# Nanobody variants against a bacterial lysozyme inhibitor LprI N-terminal domain-containing protein

Target sequence: MNSFKNLLTPAQERRLLALQSWHRAFENRALRMSCPDTYHEELLRQADEMDRRGIVDWEEWRDLRVEADQAYLRAVAGEDYHTVEPRKTMCETSILSADSNII

Starting nanobody, numbered sequentially along the chain: EVQLVESGGGLVQPGGSLTLSCAASGSISSILIMAWYRQAPGKKRELVAGISSRGRTNYMDSVKGRFTISRDNAKNSVYLQMNSLRAEDTAVYYCWALALPSINRGVVEYWGQGTLVTVSS

The two are predicted to dock like this:
């Protein structure tokens, strides 16, 4: 997209790049299937950051979070139905290590 | 959804002029950039000129001073005025739009069907 850099305002460019980043994360099937909690948290983190920076309005922020929730629910339902347990243990081990550092 | 319809292609002598038109319809408020691409036989498609919704323009070096891109907001149309045409300008010219129709769909590119420009003696 470098050929179009001079055609967009800085605000338009920031918005384009942020939404491209969110969609890249949204389409990360490997992470969604192996670590759905981490996948979900990253999508929510990016949506909240876009809201904080004024890149999206409240309605757009809500829509991004709804889409993340729906993708998470689909992954968790499919994972619970067909999943071998080692994947959950790896993601939960990372979460547990962070919690151990708190206390 | 955005639809792009080109017109204005044809046969012209070297040194002549043509105006290409591209009419946009549908979800046009989502369009950030419109542009013209061209593809000559045996060559890769290349960007000729672009225009933003605010009217900023850019051009490939070989067409600067000869081609002018412009827009008519009332008609949702973009034009390419081509002057001092040369044989190397012979190509199929495609209208193109870069849009952000919704945050859920992300960035979308739309293409016209193309219009042939032939510059021949």
């Amino acid at each position: 997209m470098n050929s179009f850099k001079n055609l967009l305002t800085p605000a338009q460019e920031r918005r384009l790049l942020a939404l491209q980043s969110w969609h890249r994360a949204f389409e990360n099937r490997a992470l969604r299937m192996s670590c759905p909690d981490t996948y979900h948290e990253e999508l929510l983190r990016q949506a909240d950051e876009m809201d904080r920076r004024g890149i999206v309005d409240w309605e757009e922020w809500r829509d991004l979070r709804v889409e993340a929730d729906q993708a998470y629910l689909r992954a968790v339902a499919g994972e619970d139905y067909h999943t071998v347990e080692p994947r959950k243990t790896m993601c939960e081990t990372s979460i547990l290590s962070a919690d151990s550092n708190i206390i | 959804e955005v639809q792009l319809v080109e017109s204005g292609g044809g046969l012209v002598q070297p040194g002549g002029s043509l105006t290409l038109s591209c009419a946009a319809s549908g979800s046009i408020s989502s369009i950030l950039i419109m542009a013209w691409y061209r593809q000559a036989p045996g060559k890769k498609r290349e960007l000729v000129a672009g225009i933003s919704s605010r009217g900023r323009t850019n051009y490939m070096d070989s067409v600067k001073g000869r081609f002018t891109i412009s827009r008519d907001n009332a008609k949702n149309s973009v034009y390419l005025q081509m002057n001092s045409l040369r044989a190397e300008d012979t190509a199929v010219y495609y209208c193109w739009a870069l849009a952000l129709p919704s945050i859920n769909r992300g960035v979308v590119e739309y293409w016209g069907q193309g219009t042939l420009v032939t510059v021949s003696s």

All structures and binding outcomes here are computed predictions, not measurements.

## Trial 1: S52->L

The S52->L variant is built from the starting design, our first running best, and is predicted to be the weaker binder. S52, in the binder's CDR2 loop, rests against target L7. With leucine there, the binder cannot be placed reliably on the target. Pairing two leucines looks attractive, but this position may lack room for the larger side chain.

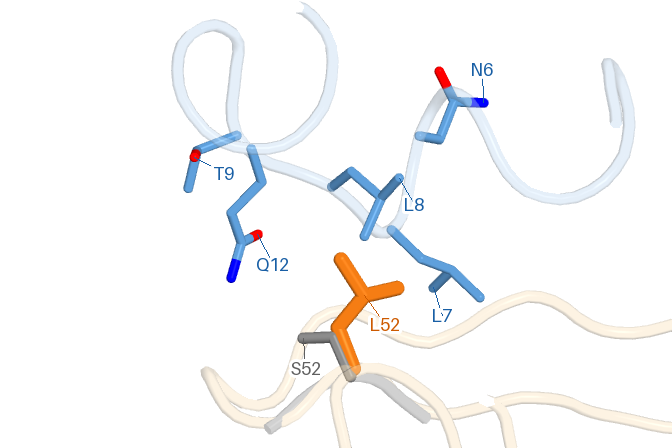
S52->L overlaid on the earlier pose, with the old side chain gray, the new one orange, and target N6, L7, L8, T9 and Q12 blue. Here and below, any dashes link polar atoms that lie close in one sampled model; the text counts only contacts that most of the models share.

## Trial 2: L98->I

One would expect the L98->I variant to bind more weakly than the running best. L98, in CDR3, lies against target M1, whereas the variant's binding arrangement is uncertain. Isoleucine is the same size as leucine but branches closer to the backbone, so shape is the likely issue.

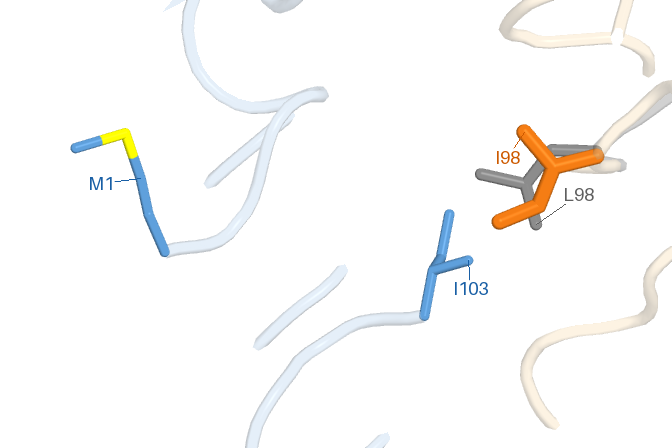
L98->I beside the target's M1 and I103.

## Trial 3: L100->Y

Introduced into the running best, L100->Y produces a predicted loss in binding. L100, in CDR3, sits against R15 and L19 on a target helix, and the tyrosine variant finds no dependable fit. A rigid aromatic ring may be too bulky for the space that leucine occupies.

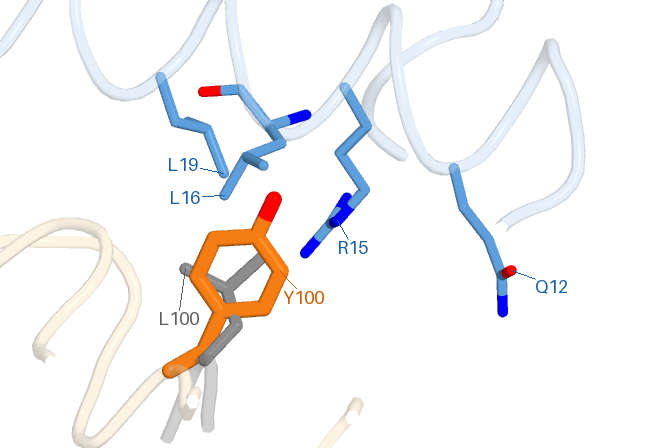
L100->Y with target Q12, R15, L16 and L19.

## Trial 4: G106->D

Built from the running best, the G106->D variant is modelled as the weaker binder. The backbone of G106, in CDR3, hydrogen-bonds to target H23, but with aspartate no trustworthy complex emerges. Glycine permits tight turns and close approaches, either of which a side chain could obstruct. The starting design remains the running best.

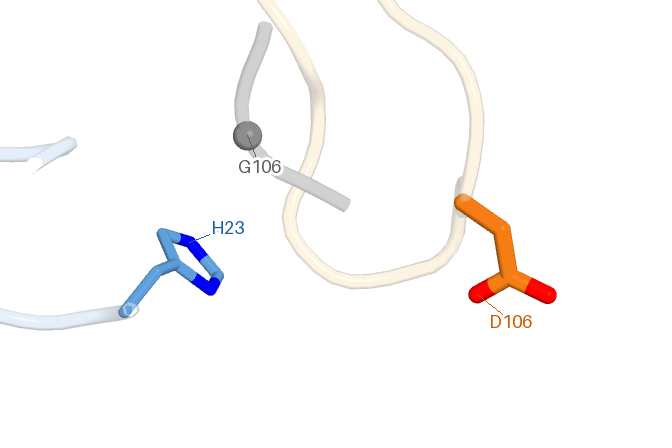
G106->D overlaid on the earlier pose near target H23.

## Trial 5: R56->F + L100->I + E109->D

One would expect the R56->F + L100->I + E109->D variant to bind more tightly than the running best. In CDR2, R56 hydrogen-bonds to the backbone of target N6, while F56 instead lies against target L7, a natural partner for a nonpolar ring. In CDR3, I100 keeps leucine's contacts with target R15 and L19, and neither E109 nor D109 engages the target consistently.

Elsewhere, binder S52 gains a hydrogen bond to the backbone of target L7, and binder G106 loses its bond to target H23. Better coverage of L7 is a plausible explanation, but the replacements arrive together and none can be credited alone. All three are carried forward.

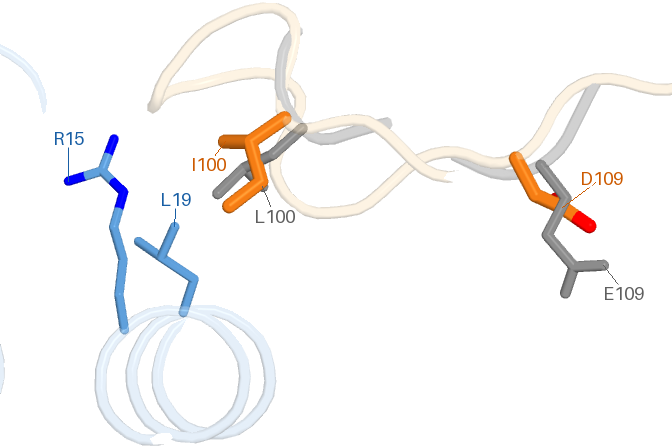
L100->I + E109->D with target R15 and L19.

## Trial 6: N104->T

Introduced into the running best, N104->T produces a computed gain in binding. N104, in CDR3, only grazes target H23, D63, L64 and E67. T104 settles against D63 and E67 and hydrogen-bonds to H23 through its backbone, while neighbouring binder I103 picks up a contact with target V56.

Threonine's branched side chain restricts the backbone, which may hold the loop in a shape that suits these helices. T104 joins the running best.

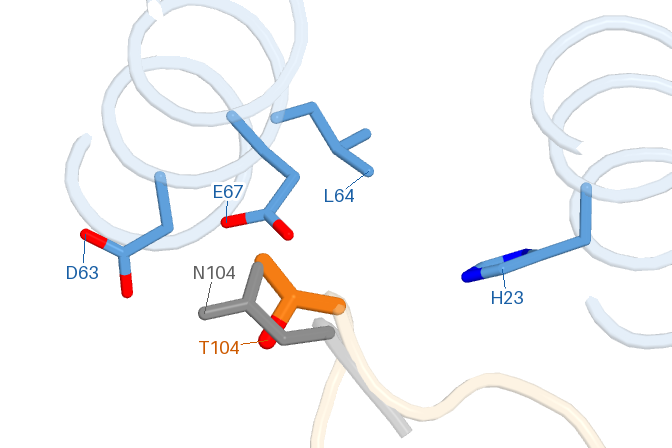
N104->T with target H23, D63, L64 and E67.

## Trial 7: G106->E

The G106->E variant is built from the running best and is predicted to be by far the weaker binder. Binder G106 now only brushes target H23, yet replacing it with glutamate leaves the binder without a reliable placement. As with aspartate, either the negative charge or the loss of glycine could be responsible.

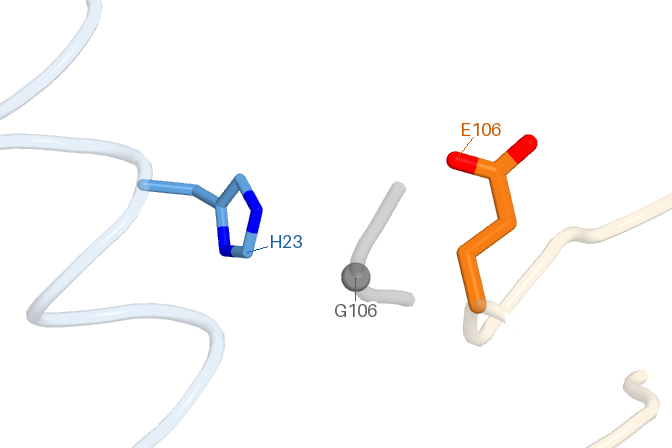
G106->E superimposed on the earlier pose beside target H23.

## Trial 8: G106->S

One would expect the G106->S variant to bind far more weakly than the running best. Glycine's glancing contact with target H23 again gives way to an uncertain complex. Serine is small and neutral, so charge cannot explain all the losses here. The loop probably needs glycine's backbone freedom or its lack of a side chain.

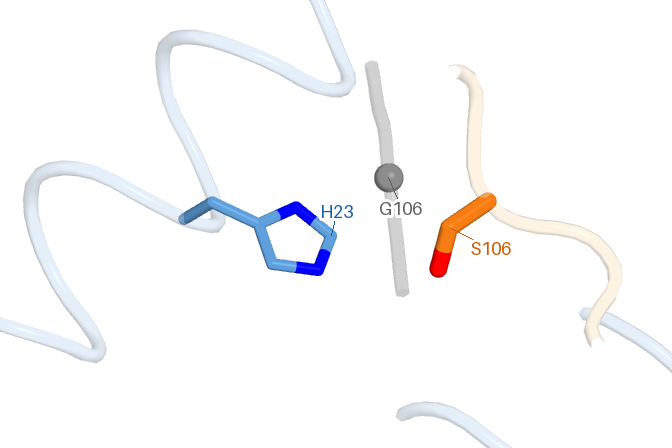
G106->S superimposed on the earlier pose beside target H23.

## Trial 9: N58->F

Introduced into the running best, N58->F produces a modelled loss in binding. N58, in CDR2, touches target L7 and hydrogen-bonds to the backbone of target S3. F58 retains the L7 contact, but its ring cannot make that bond. The extra nonpolar surface apparently does not compensate for losing the smaller, polar amide.

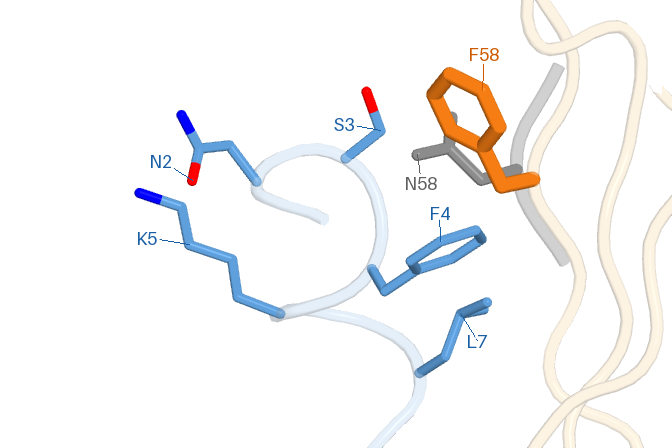
N58->F with target N2, S3, F4, K5 and L7.

## Trial 10: R105->N

Built from the running best, the R105->N variant is computed to be much the weaker binder. Both arginine and asparagine at this CDR3 position merely skim target H23, so their own contacts do not explain the result. Nearby, however, the backbone hydrogen bond to H23 moves from binder T104 to G106. This suggests that R105 matters indirectly, by influencing how the loop sits.

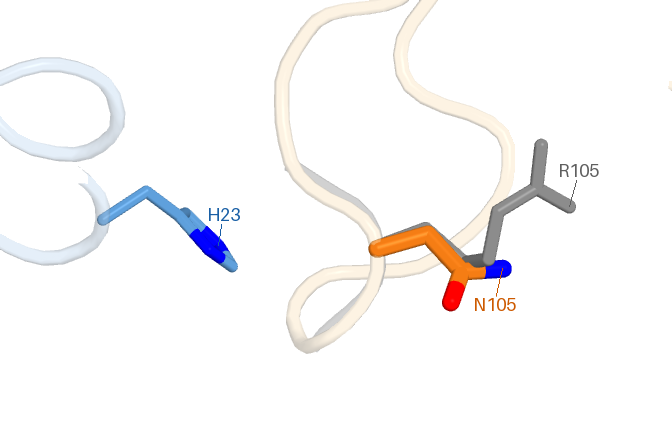
R105->N near target H23.

## Trial 11: V107->R

One would expect the V107->R variant to bind far more weakly than the running best. V107, in CDR3, nestles against target L16 and Q20, whereas R107 makes no lasting contact.

The change spreads across the interface. Binder I100 and I103 both lose target L19, and binder S52 loses its bond to the backbone of target L7. New contacts form between binder L32 and target Q12, binder P101 and target L19, and the backbone of binder S102 and target H23. A long, charged side chain seems to push the binder into a poorer arrangement, so new contacts need not mean improvement.

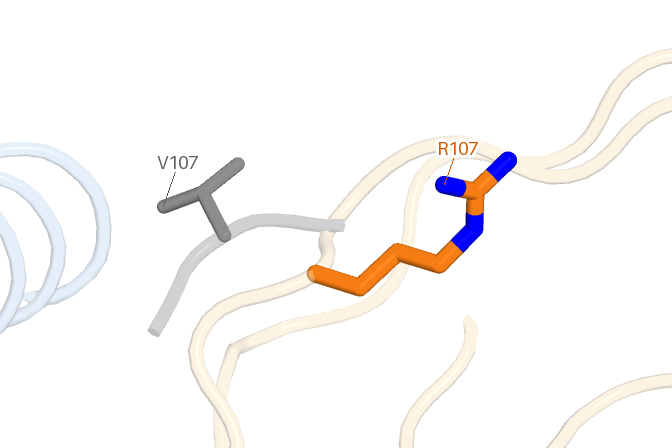
V107->R with the old binder overlaid on the new pose and no target residue near enough to draw.

## Trial 12: S53->E

Introduced into the running best, S53->E produces essentially no net change in predicted binding. Serine and glutamate at this CDR2 position both make only marginal contact with target Q12. The position probably lies at the rim of the interface, where solvent can accommodate added length and charge. The running best keeps S53.

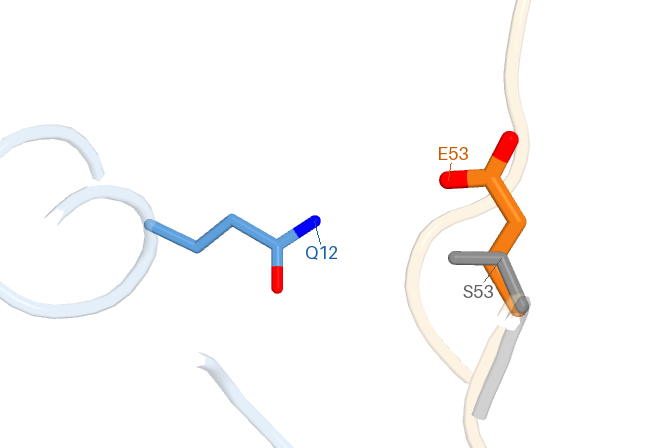
S53->E near target Q12.

## Trial 13: I103->L

The I103->L variant is built from the running best and is predicted to be a far weaker binder. Binder I103, in CDR3, fits among target L19, V56, E60 and L64, while the leucine variant has no convincing placement. Size and hydrophobicity hardly change, which suggests that this pocket is selective about where the side chain branches.

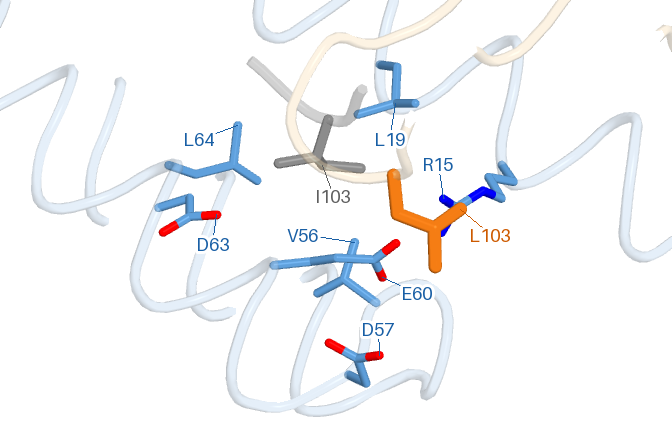
I103->L overlaid on the earlier pose, among target residues including L19, V56, E60 and L64.

## Trial 14: V107->M

One would expect the V107->M variant to bind more weakly than the running best. Methionine touches target L16 and Q20 just as valine does, so the contacts alone do not account for the loss. Its longer, more flexible chain may fit less snugly or cost more to immobilize. V107 stays.

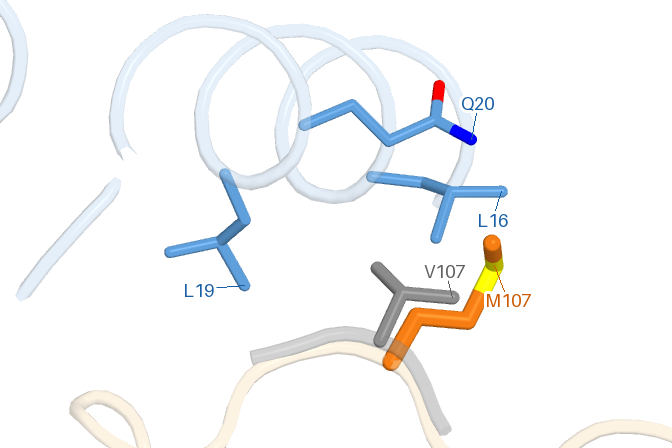
V107->M with target L16, L19 and Q20.

## Trial 15: I103->V

Introduced into the running best, I103->V produces a predicted gain in binding. Binder V103 gives up target V56 but keeps L19, E60 and L64. Its backbone also hydrogen-bonds to target H23, as that of I103 does in the starting design.

Valine preserves isoleucine's branch next to the backbone, which leucine lacks, and is a carbon smaller. That may let the loop seat itself better against H23. V103 is carried forward.

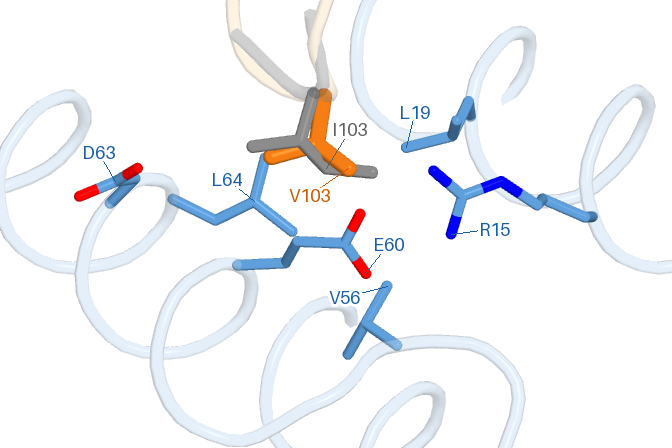
I103->V with target R15, L19, V56, E60, D63 and L64.

## Trial 16: V107->M

Built this time from the running best that carries V103, the V107->M variant is modelled as by far the weaker binder. Valine's contacts with target L16 and Q20 give way to a complex with no reliable arrangement. Shortening binder residue 103 does not rescue methionine, and may leave the loop more dependent on a close fit at 107.

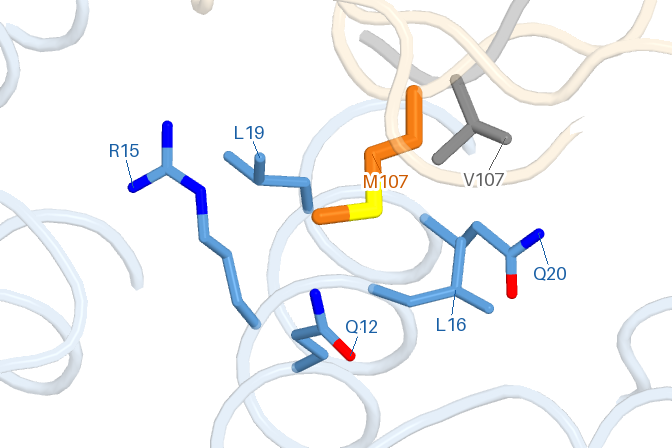
V107->M with target Q12, R15, L16, L19 and Q20.

## The best design: R56->F + L100->I + I103->V + N104->T + E109->D

The design from trial 15 ranks highest overall. It is predicted to bind far better than the start, and its interface is modelled with confidence.

Final sequence: EVQLVESGGGLVQPGGSLTLSCAASGSISSILIMAWYRQAPGKKRELVAGISSRGFTNYMDSVKGRFTISRDNAKNSVYLQMNSLRAEDTAVYYCWALAIPSVTRGVVDYWGQGTLVTVSS

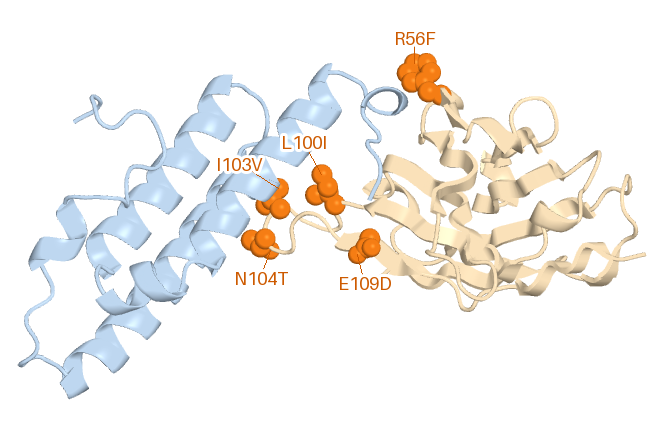
The whole final complex, with the target pale blue, the binder pale orange and the side chains that differ from the start as orange spheres.

## What this target wants from a binder

The predictions favor covering the target's nonpolar F4, L7 and L8. Binder I33 reaches across this patch, L47 and W96 meet F4, and S52, F56 and N58 gather around L7. The small, polar S52 and N58 are preferred to the larger hydrophobic residues tried, although the bond from N58 to target S3 is absent in the final model.

Against the target's helices, the predictions favor compact, branched CDR3 side chains. Binder I100 meets target L19, V103 fits among target L19, E60 and L64, T104 meets target D63 and E67, and V107 meets target L16 and Q20. The backbones of V103 and T104 hydrogen-bond to target H23. Each of these two replacements has its own supporting trial, whereas F56, I100 and D109 are supported only as a group.

The predictions also favor keeping binder L98, R105 and G106, despite their limited direct contact, while position 53 tolerates glutamate. They argue against tyrosine at 100, leucine at 103 and long side chains at 107. On this target, shape appears to matter as much as hydrophobicity.